Mutational study of a minibinder against the flagellar protein FliJ

The binder covered a mostly helical surface of the flagellar FliJ protein, made up of two helical stretches and the short loop between them. Aromatic and aliphatic side chains lay along this surface among serines, threonines and other polar residues. All structures and binding effects described here were predicted by computation, and none was measured.

Target sequence: MQRSKRMQPVLDQTQREEAAAREALAQAQQALTEAIQQVNDLEAYEQDYMSQMRNHSQSIRTASTYHSYHTFLTKLALAIRQQVGLVELREKQQAKCLLDWQASKSRLSNMESFIQRIRAEEDAAADKKLQQQLDEMSLQRFIARQRKPGRSS

Starting minibinder, 88 residues: MKELIQLYKDLFALPQRRVAASPTSVNVNIALVPVAELMRSIKEILAAGGITEEDREELEELYRELQEYQEKLERMAEELRREAEAAA

Predicted structure:
């Protein structure tokens, strides 16, 4: 069995590893985008709530109204802080997935180059062997002509 | 009174719009906070008294609407929690 054919299962596994790392990176990128969008949505919600409080008369701002305002903005600020922490986690996960994919891509490129070199060597060896066979056939025809001259037409 | 009731209606509309536009677990759970705070504030006003019968009836109606929505949000939050566990 040719060395290049024995290497095919290793190439196939390396290709699967690169594809898996590429998919993991894409998923990490999407998760980061979603986390960033959630922060933006919560900040917009905070602004909408504050706009409603500004749109109404100051004369109806009671202790109960201020309590509700303070409680909600406090909970919302905590949720924003937690969601920013999630963004930071998603950034680290995406960075790791990027490094993993880059490593797997390098391993795949190296394996492809190695196998291509082996195939080129095998092809060159096969061509050399064929040329030797053709040269030997030419010699046998030369020898046969020396023994049977005159039938050349 | 009427101005306060209108403010509470406007504040109630905010979580409803946000959840309708994007029914994520975070948005649903955040919406529970203003709903619960409005319900508590209305109960305080009703207990203190000194408001007209018309205003009392409007506040009781709003409280009922908030309660129904709170129950809806709680069901949504539970459904989203189960979906997240199934995907894990």
């Amino acid at each position: 069995m040719q060395r290049s054919k024995r290497m095919q299962p290793v190439l196939d596994q390396t290709q699967r590893e690169e594809a898996a790392a590429r998919e993991a990176l894409a998923q990490a990128q999407q998760a980061l985008t979603e986390a960033i969008q959630q922060v933006n949505d919560l900040e917009a919600y905070e602004q909408d709530y504050m706009s409603q409080m500004r749109n109404h008369s100051q004369s109806i701002r009671t202790a109960s109204t201020y309590h509700s305002y303070h409680t909600f903005l406090t909970k919302l600020a905590l949720a924003i802080r937690q969601q920013v922490g999630l963004v930071e986690l998603r950034e680290k996960q995406q960075a790791k997935c990027l490094l993993d994919w880059q490593a797997s891509k390098s391993r795949l490129s190296n394996m492809e180059s190695f196998i291509q070199r082996i195939r080129a060597e095998e092809d060159a060896a096969a061509d050399k062997k064929l040329q030797q066979q053709l040269d030997e056939m030419s010699l046998q025809r030369f020898i046969a002509r020396q023994r049977k001259p005159g039938r050349s037409s | 009174m009427k101005e306060l009731i209108q403010l509470y209606k406007d504040l109630f509309a905010l979580p409803q719009r946000r959840v309708a536009a994007s029914p994520t677990s975070v948005n649903v759970n955040i919406a529970l906070v203003p709903v619960a705070e409005l319900m508590r504030s209305i109960k305080e006003i009703l207990a203190a008294g000194g408001i007209t019968e018309e205003d009392r009836e409007e506040l009781e109606e709003l409280y009922r609407e908030l309660q129904e929505y709170q129950e809806k949000l709680e069901r949504m939050a539970e459904e989203l929690r189960r979906e997240a566990e199934a995907a894990a």

Binder helix 1 lay along the target from A44 to I60, while helix 2 met target Q38, L42 and the stretch from S64 to A79. Each round introduced two mutations into the template, the best binder so far, and was judged against it.

1. L14M and P15K altered helix 1, where L14 had rested against target Y45, D48 and Y49 and P15 had grazed Y45. The predicted grip on the target was greatly loosened, and no reliable binding mode emerged. A flexible methionine or a new charge may have disturbed the fit against the tyrosines.

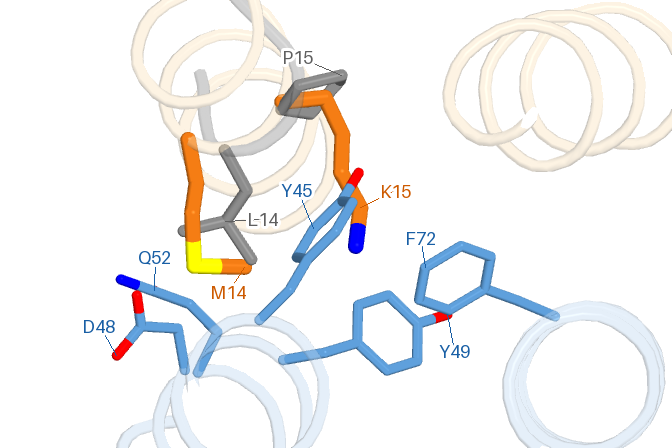
L14M and P15K laid onto the earlier pose, with old side chains in gray, new ones in orange and target residues, including Y45, D48 and Y49, in blue. Only one of the repeated predictions is pictured each time, with dashes for its possible hydrogen bonds; the text counts only contacts that most of the models share.

2. L7D replaced a helix 1 leucine lying against target M53, H56 and I60, and R40A a helix 2 arginine hydrogen-bonded to target H67. The variant showed a loss in computed affinity and could not be placed with confidence. A carboxylate among nonpolar neighbours was a plausible cause, although its effect was not isolated.

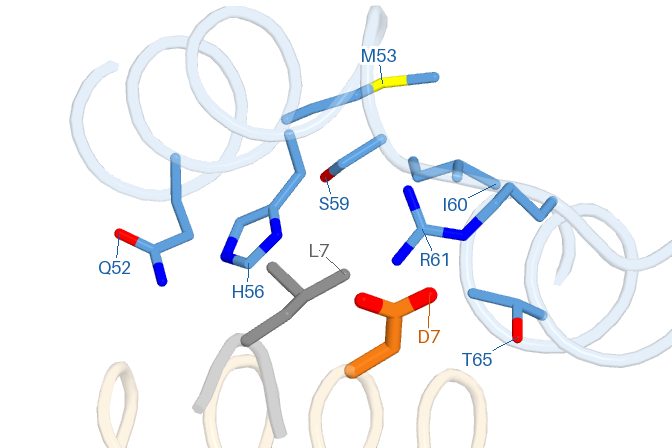
L7D beside target M53, H56 and I60.

3. L4E changed a helix 1 residue that had only brushed target I60 and T65, and S41A removed a helix 2 hydroxyl bonded to target S64. In the model, this variant looked like a far better binder, and it became the template. E4 lay against target I60 and T62 and formed hydrogen bonds with the backbone of R61 and T62 and the side chains of T62 and T65, while A41 rested on target S64. The glutamate probably anchored the binder to the loop, though the alanine may have shared the credit.

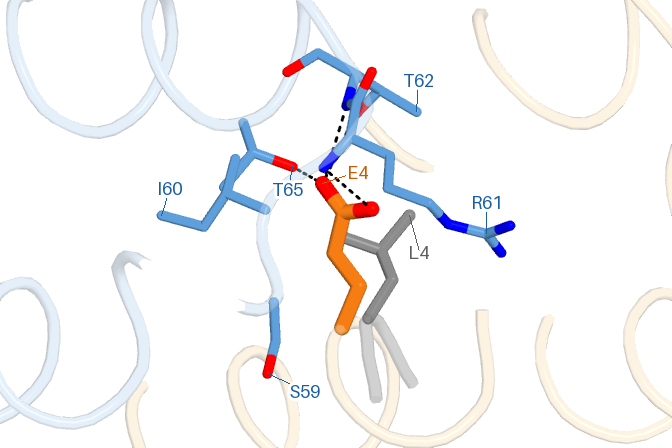
L4E beside target I60, R61, T62 and T65.

4. E4F replaced that loop-binding glutamate, and Y8Q a helix 1 tyrosine that touched and hydrogen-bonded to target T65. The upshot was that predicted binding deteriorated. F4 only grazed target T65, and Q8 found no lasting partner. A phenyl ring cannot reproduce a carboxylate's hydrogen bonds, which likely accounted for part of the loss.

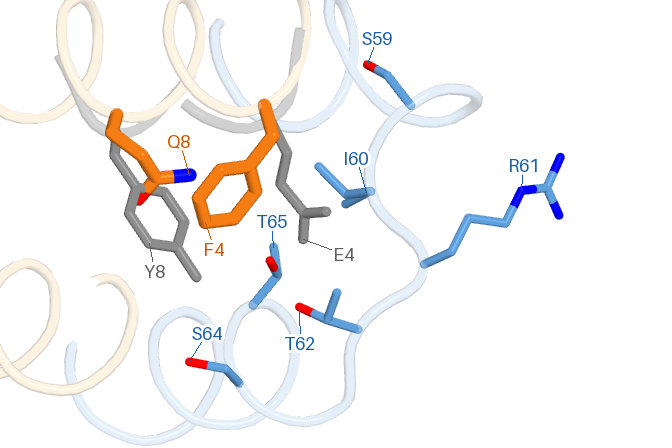
E4F and Y8Q beside target I60, T62 and T65.

5. V33W and E37N fell in helix 2, where V33 had touched target F72 and K75, and E37 target S68 and T71. Were the pair adopted, the target was expected to be held more weakly. W33 kept the valine's partners and reached target A79, which binder I30 no longer touched, and N37 retained only T71. The bulky indole may have crowded the isoleucine out of place.

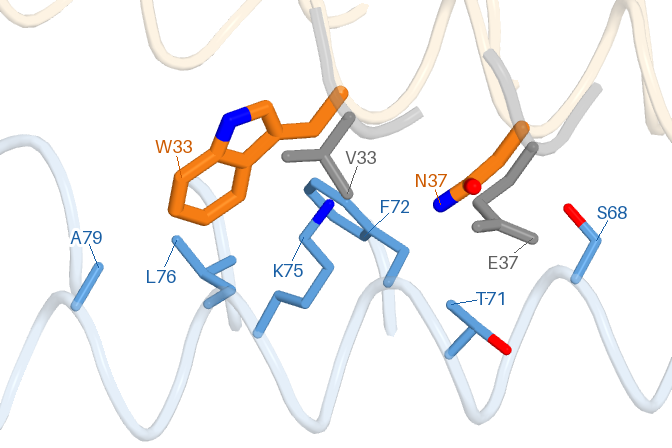
V33W and E37N beside target T71, F72, K75 and A79.

6. E3I changed a helix 1 residue resting on target S59, and P34V a helix 2 residue resting on target F72. When both were applied, modelled binding went down sharply. No dependable complex was obtained, so contacts could not explain the decline.

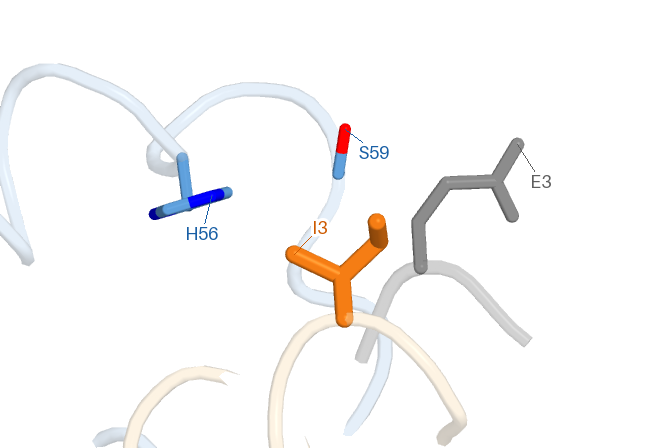
E3I beside target H56 and S59.

7. The binder was next altered by E4D, at the target loop, and again by P34V, opposite target F72. Its computed grip was loosened. D4 still bonded to target T62 and T65 but lost the backbone hydrogen bonds and the packing, while V34 stayed on F72. Aspartate, one methylene shorter, apparently could not reach the loop backbone, although the valine may also have cost something.

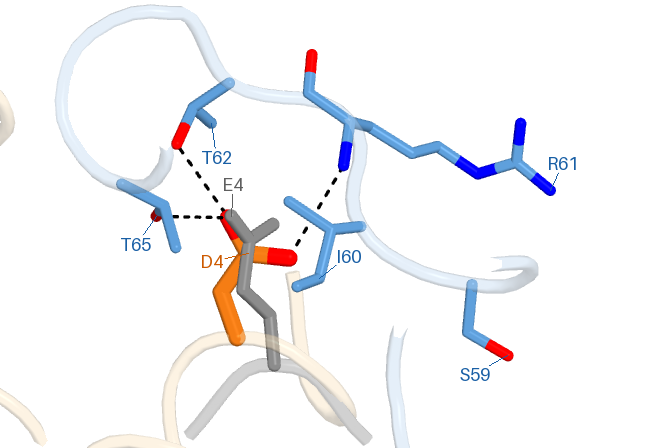
E4D beside target R61, T62 and T65.

8. E4Y exchanged the loop-binding glutamate, and L11N a helix 1 leucine set against target Y49 and Q52. The variant registered a large loss in predicted affinity, and its placement was uncertain. Removing a polar anchor and a hydrophobic contact from the same helix probably left it poorly supported.

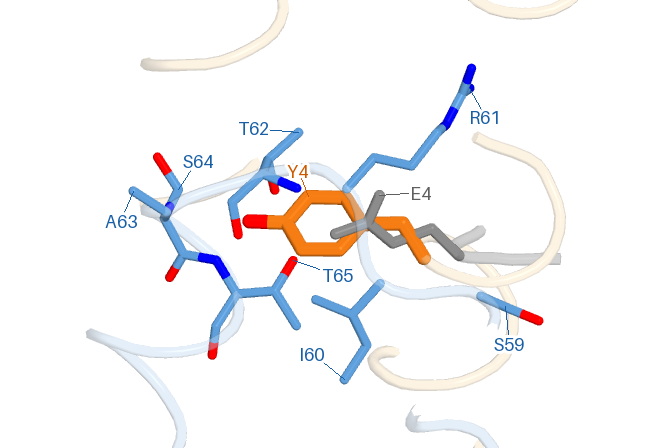
E4Y laid onto the earlier pose, beside target I60, R61, T62 and T65.

9. D10E lengthened a helix 1 residue hydrogen-bonded to target H56, and P15A replaced a proline that in this template leaned on target Y45. The variant looked like a better binder in the prediction, and both mutations were carried forward. E10 kept the bond to H56, and A15 only skimmed Y45. These contacts did not explain the gain, but alanine may have steadied the helix by restoring the backbone NH that proline lacks.

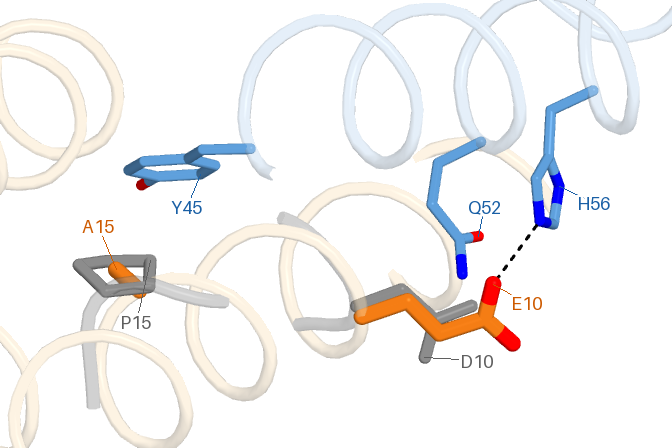
D10E and P15A beside target Y45, Q52 and H56.

10. V26T and E37Y changed helix 2, where V26 had met target Q38 and L42, and E37 target S68 and T71. The result was that computed binding deteriorated severely. T26 lost L42, whereas Y37 spread across target S68, T71, F72 and K75. Binder T24 also lost its bond to target Q38, and binder I30 its contacts with target L76 and A79. The large ring, the new threonine hydroxyl or both may have unseated this end of the helix.

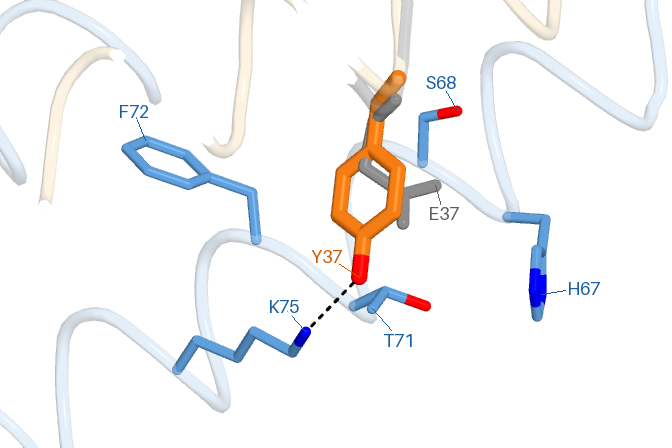
E37Y beside target S68, T71, F72 and K75.

11. E4S shortened the residue holding the target loop, and T24Y replaced a binder loop threonine hydrogen-bonded to target Q38. With these adopted, the target was predicted to be held far more weakly. S4 bonded to target S59 instead of its former partners, and Y24 leaned on Q38 without a hydrogen bond. Weakening polar attachments at both ends of the interface was the likely cause.

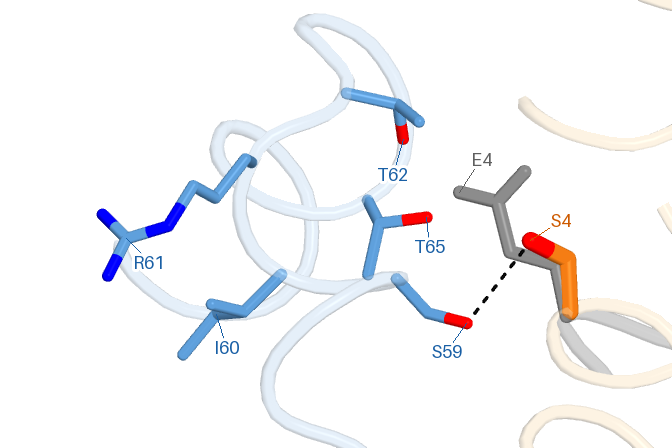
E4S beside target S59, I60, T62 and T65.

12. E4F was combined with E37M, replacing the glutamates that met the target loop and target S68 and T71, respectively. With both applied, computed binding fell steeply. The binder adopted a different pose, with F4 against target H70, L73 and T74 and M37 against target E43, E46, L76 and I80. The new contacts probably reflected a failure to hold the original site.

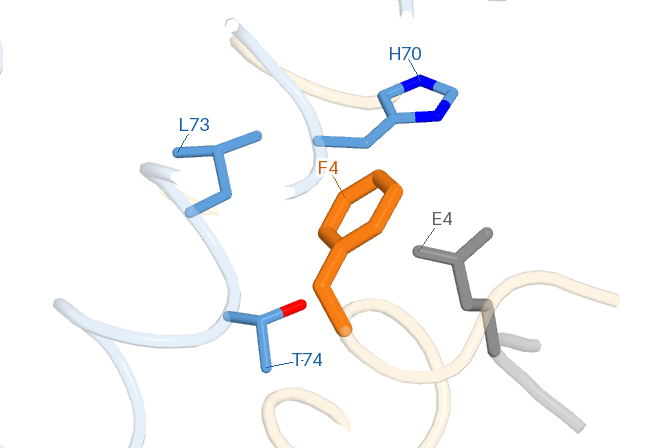
E4F beside target H70, L73 and T74, with the old binder laid onto the new pose.

13. E4L and Y8L put leucines where hydrogen bonds had tied helix 1 to target R61, T62 and T65. The modelled grip was thereby loosened. L4 touched only target I60, and L8 made no stable contact. Since A41 was still present, the result suggested that the polar contacts at this end of helix 1 mattered in their own right.

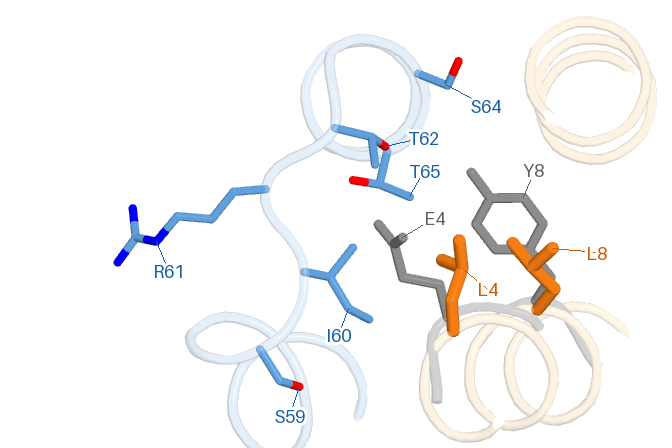
E4L and Y8L beside target I60, T62 and T65.

14. R18L removed a helix 1 arginine that had formed a salt bridge with target D48, bonded to the backbone of D41 and touched A44 and Y45. P34A replaced the proline on target F72. The variant showed a gain in predicted affinity and became the template. L18 lay against Y45, A34 remained on F72, and binder E37 gained a salt bridge with target K75. The arginine's polar contacts thus appeared dispensable, and alanine may have suited helix 2 better than proline or the β-branched valine, though neither mutation was tested alone.

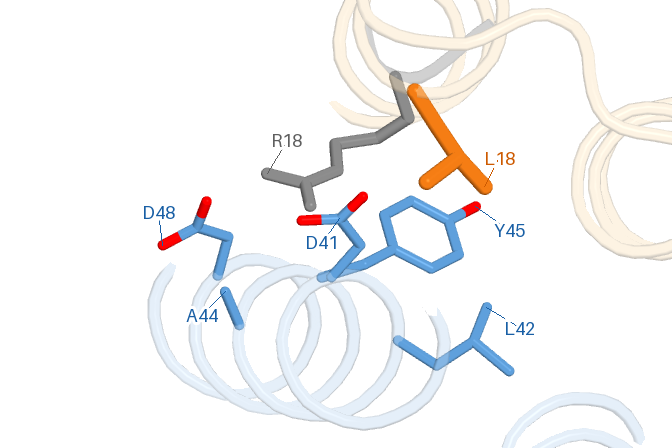
R18L beside target D41, A44, Y45 and D48.

15. E10T replaced a glutamate that touched target Q52 and bonded to H56, and R40T the arginine bonded to target H67. In the model, the variant looked neither better nor worse than the template, which was retained. T10 kept only Q52, T40 had no steady partner, and binder R17 gained a salt bridge with target D48. Either the two histidine bonds contributed little or the new bridge may have offset their loss.

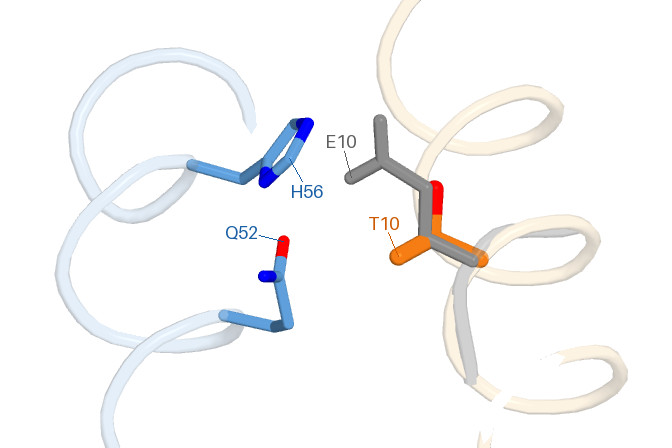
E10T beside target Q52 and H56.

16. E37T and E44T shortened two helix 2 glutamates, the first engaging target S68, T71, F72 and K75, the second hydrogen-bonded to target S64. Predicted binding held about steady, and the template was kept. T37 rested on S68 and T44 on S64, while binder A41 gained a backbone hydrogen bond to target S64. The salt bridge to K75 therefore seemed replaceable by modest local contacts.

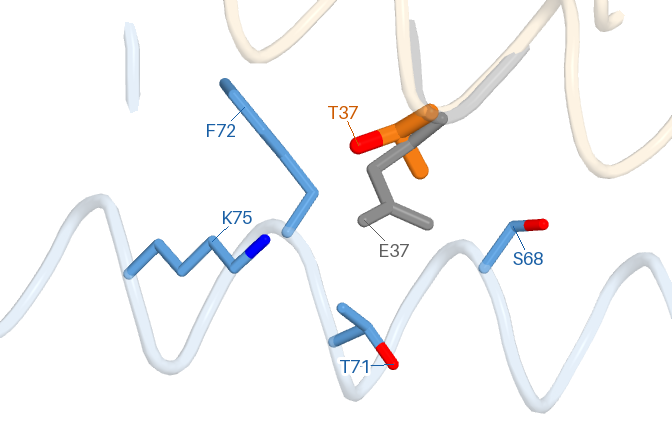
E37T beside target S68, T71, F72 and K75.

The best design was that of round 14, which carried L4E, D10E, P15A, R18L, P34A and S41A and was predicted to bind far better than the starting binder, with a confidently modelled interface.

Final sequence: MKEEIQLYKELFALAQRLVAASPTSVNVNIALVAVAELMRAIKEILAAGGITEEDREELEELYRELQEYQEKLERMAEELRREAEAAA

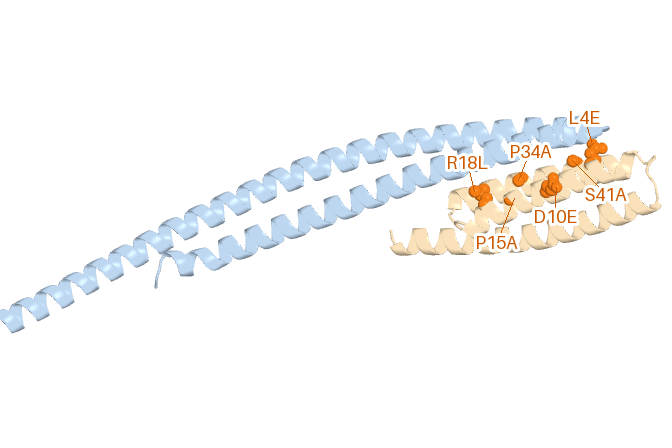
The final complex, with the target in pale blue, the binder in pale orange and the side chains that differ from the start as orange spheres.

Overall, the predictions favored a hydrophobic centre secured by polar contacts at both ends, although paired mutations left individual contributions uncertain. Binder L7, L11, L14 and L18 covered target Y45, Y49, M53 and I60, while binder V26, I30, V33 and A34 covered target L42, F72, L76 and A79. At one end, glutamate at binder position 4 had the reach and hydrogen-bond acceptors for the target loop, supported by Y8. At the other, binder T24 and N27 bonded to target Q38. Alanine was favored at binder positions 15, 34 and 41, and threonine was tolerated at 10, 37, 40 and 44. The predictions argued against replacing E4, against polar residues at 7, 11 and 26, against valine at 34, and against large aromatics at 24, 33 and 37, even where these added contacts of their own.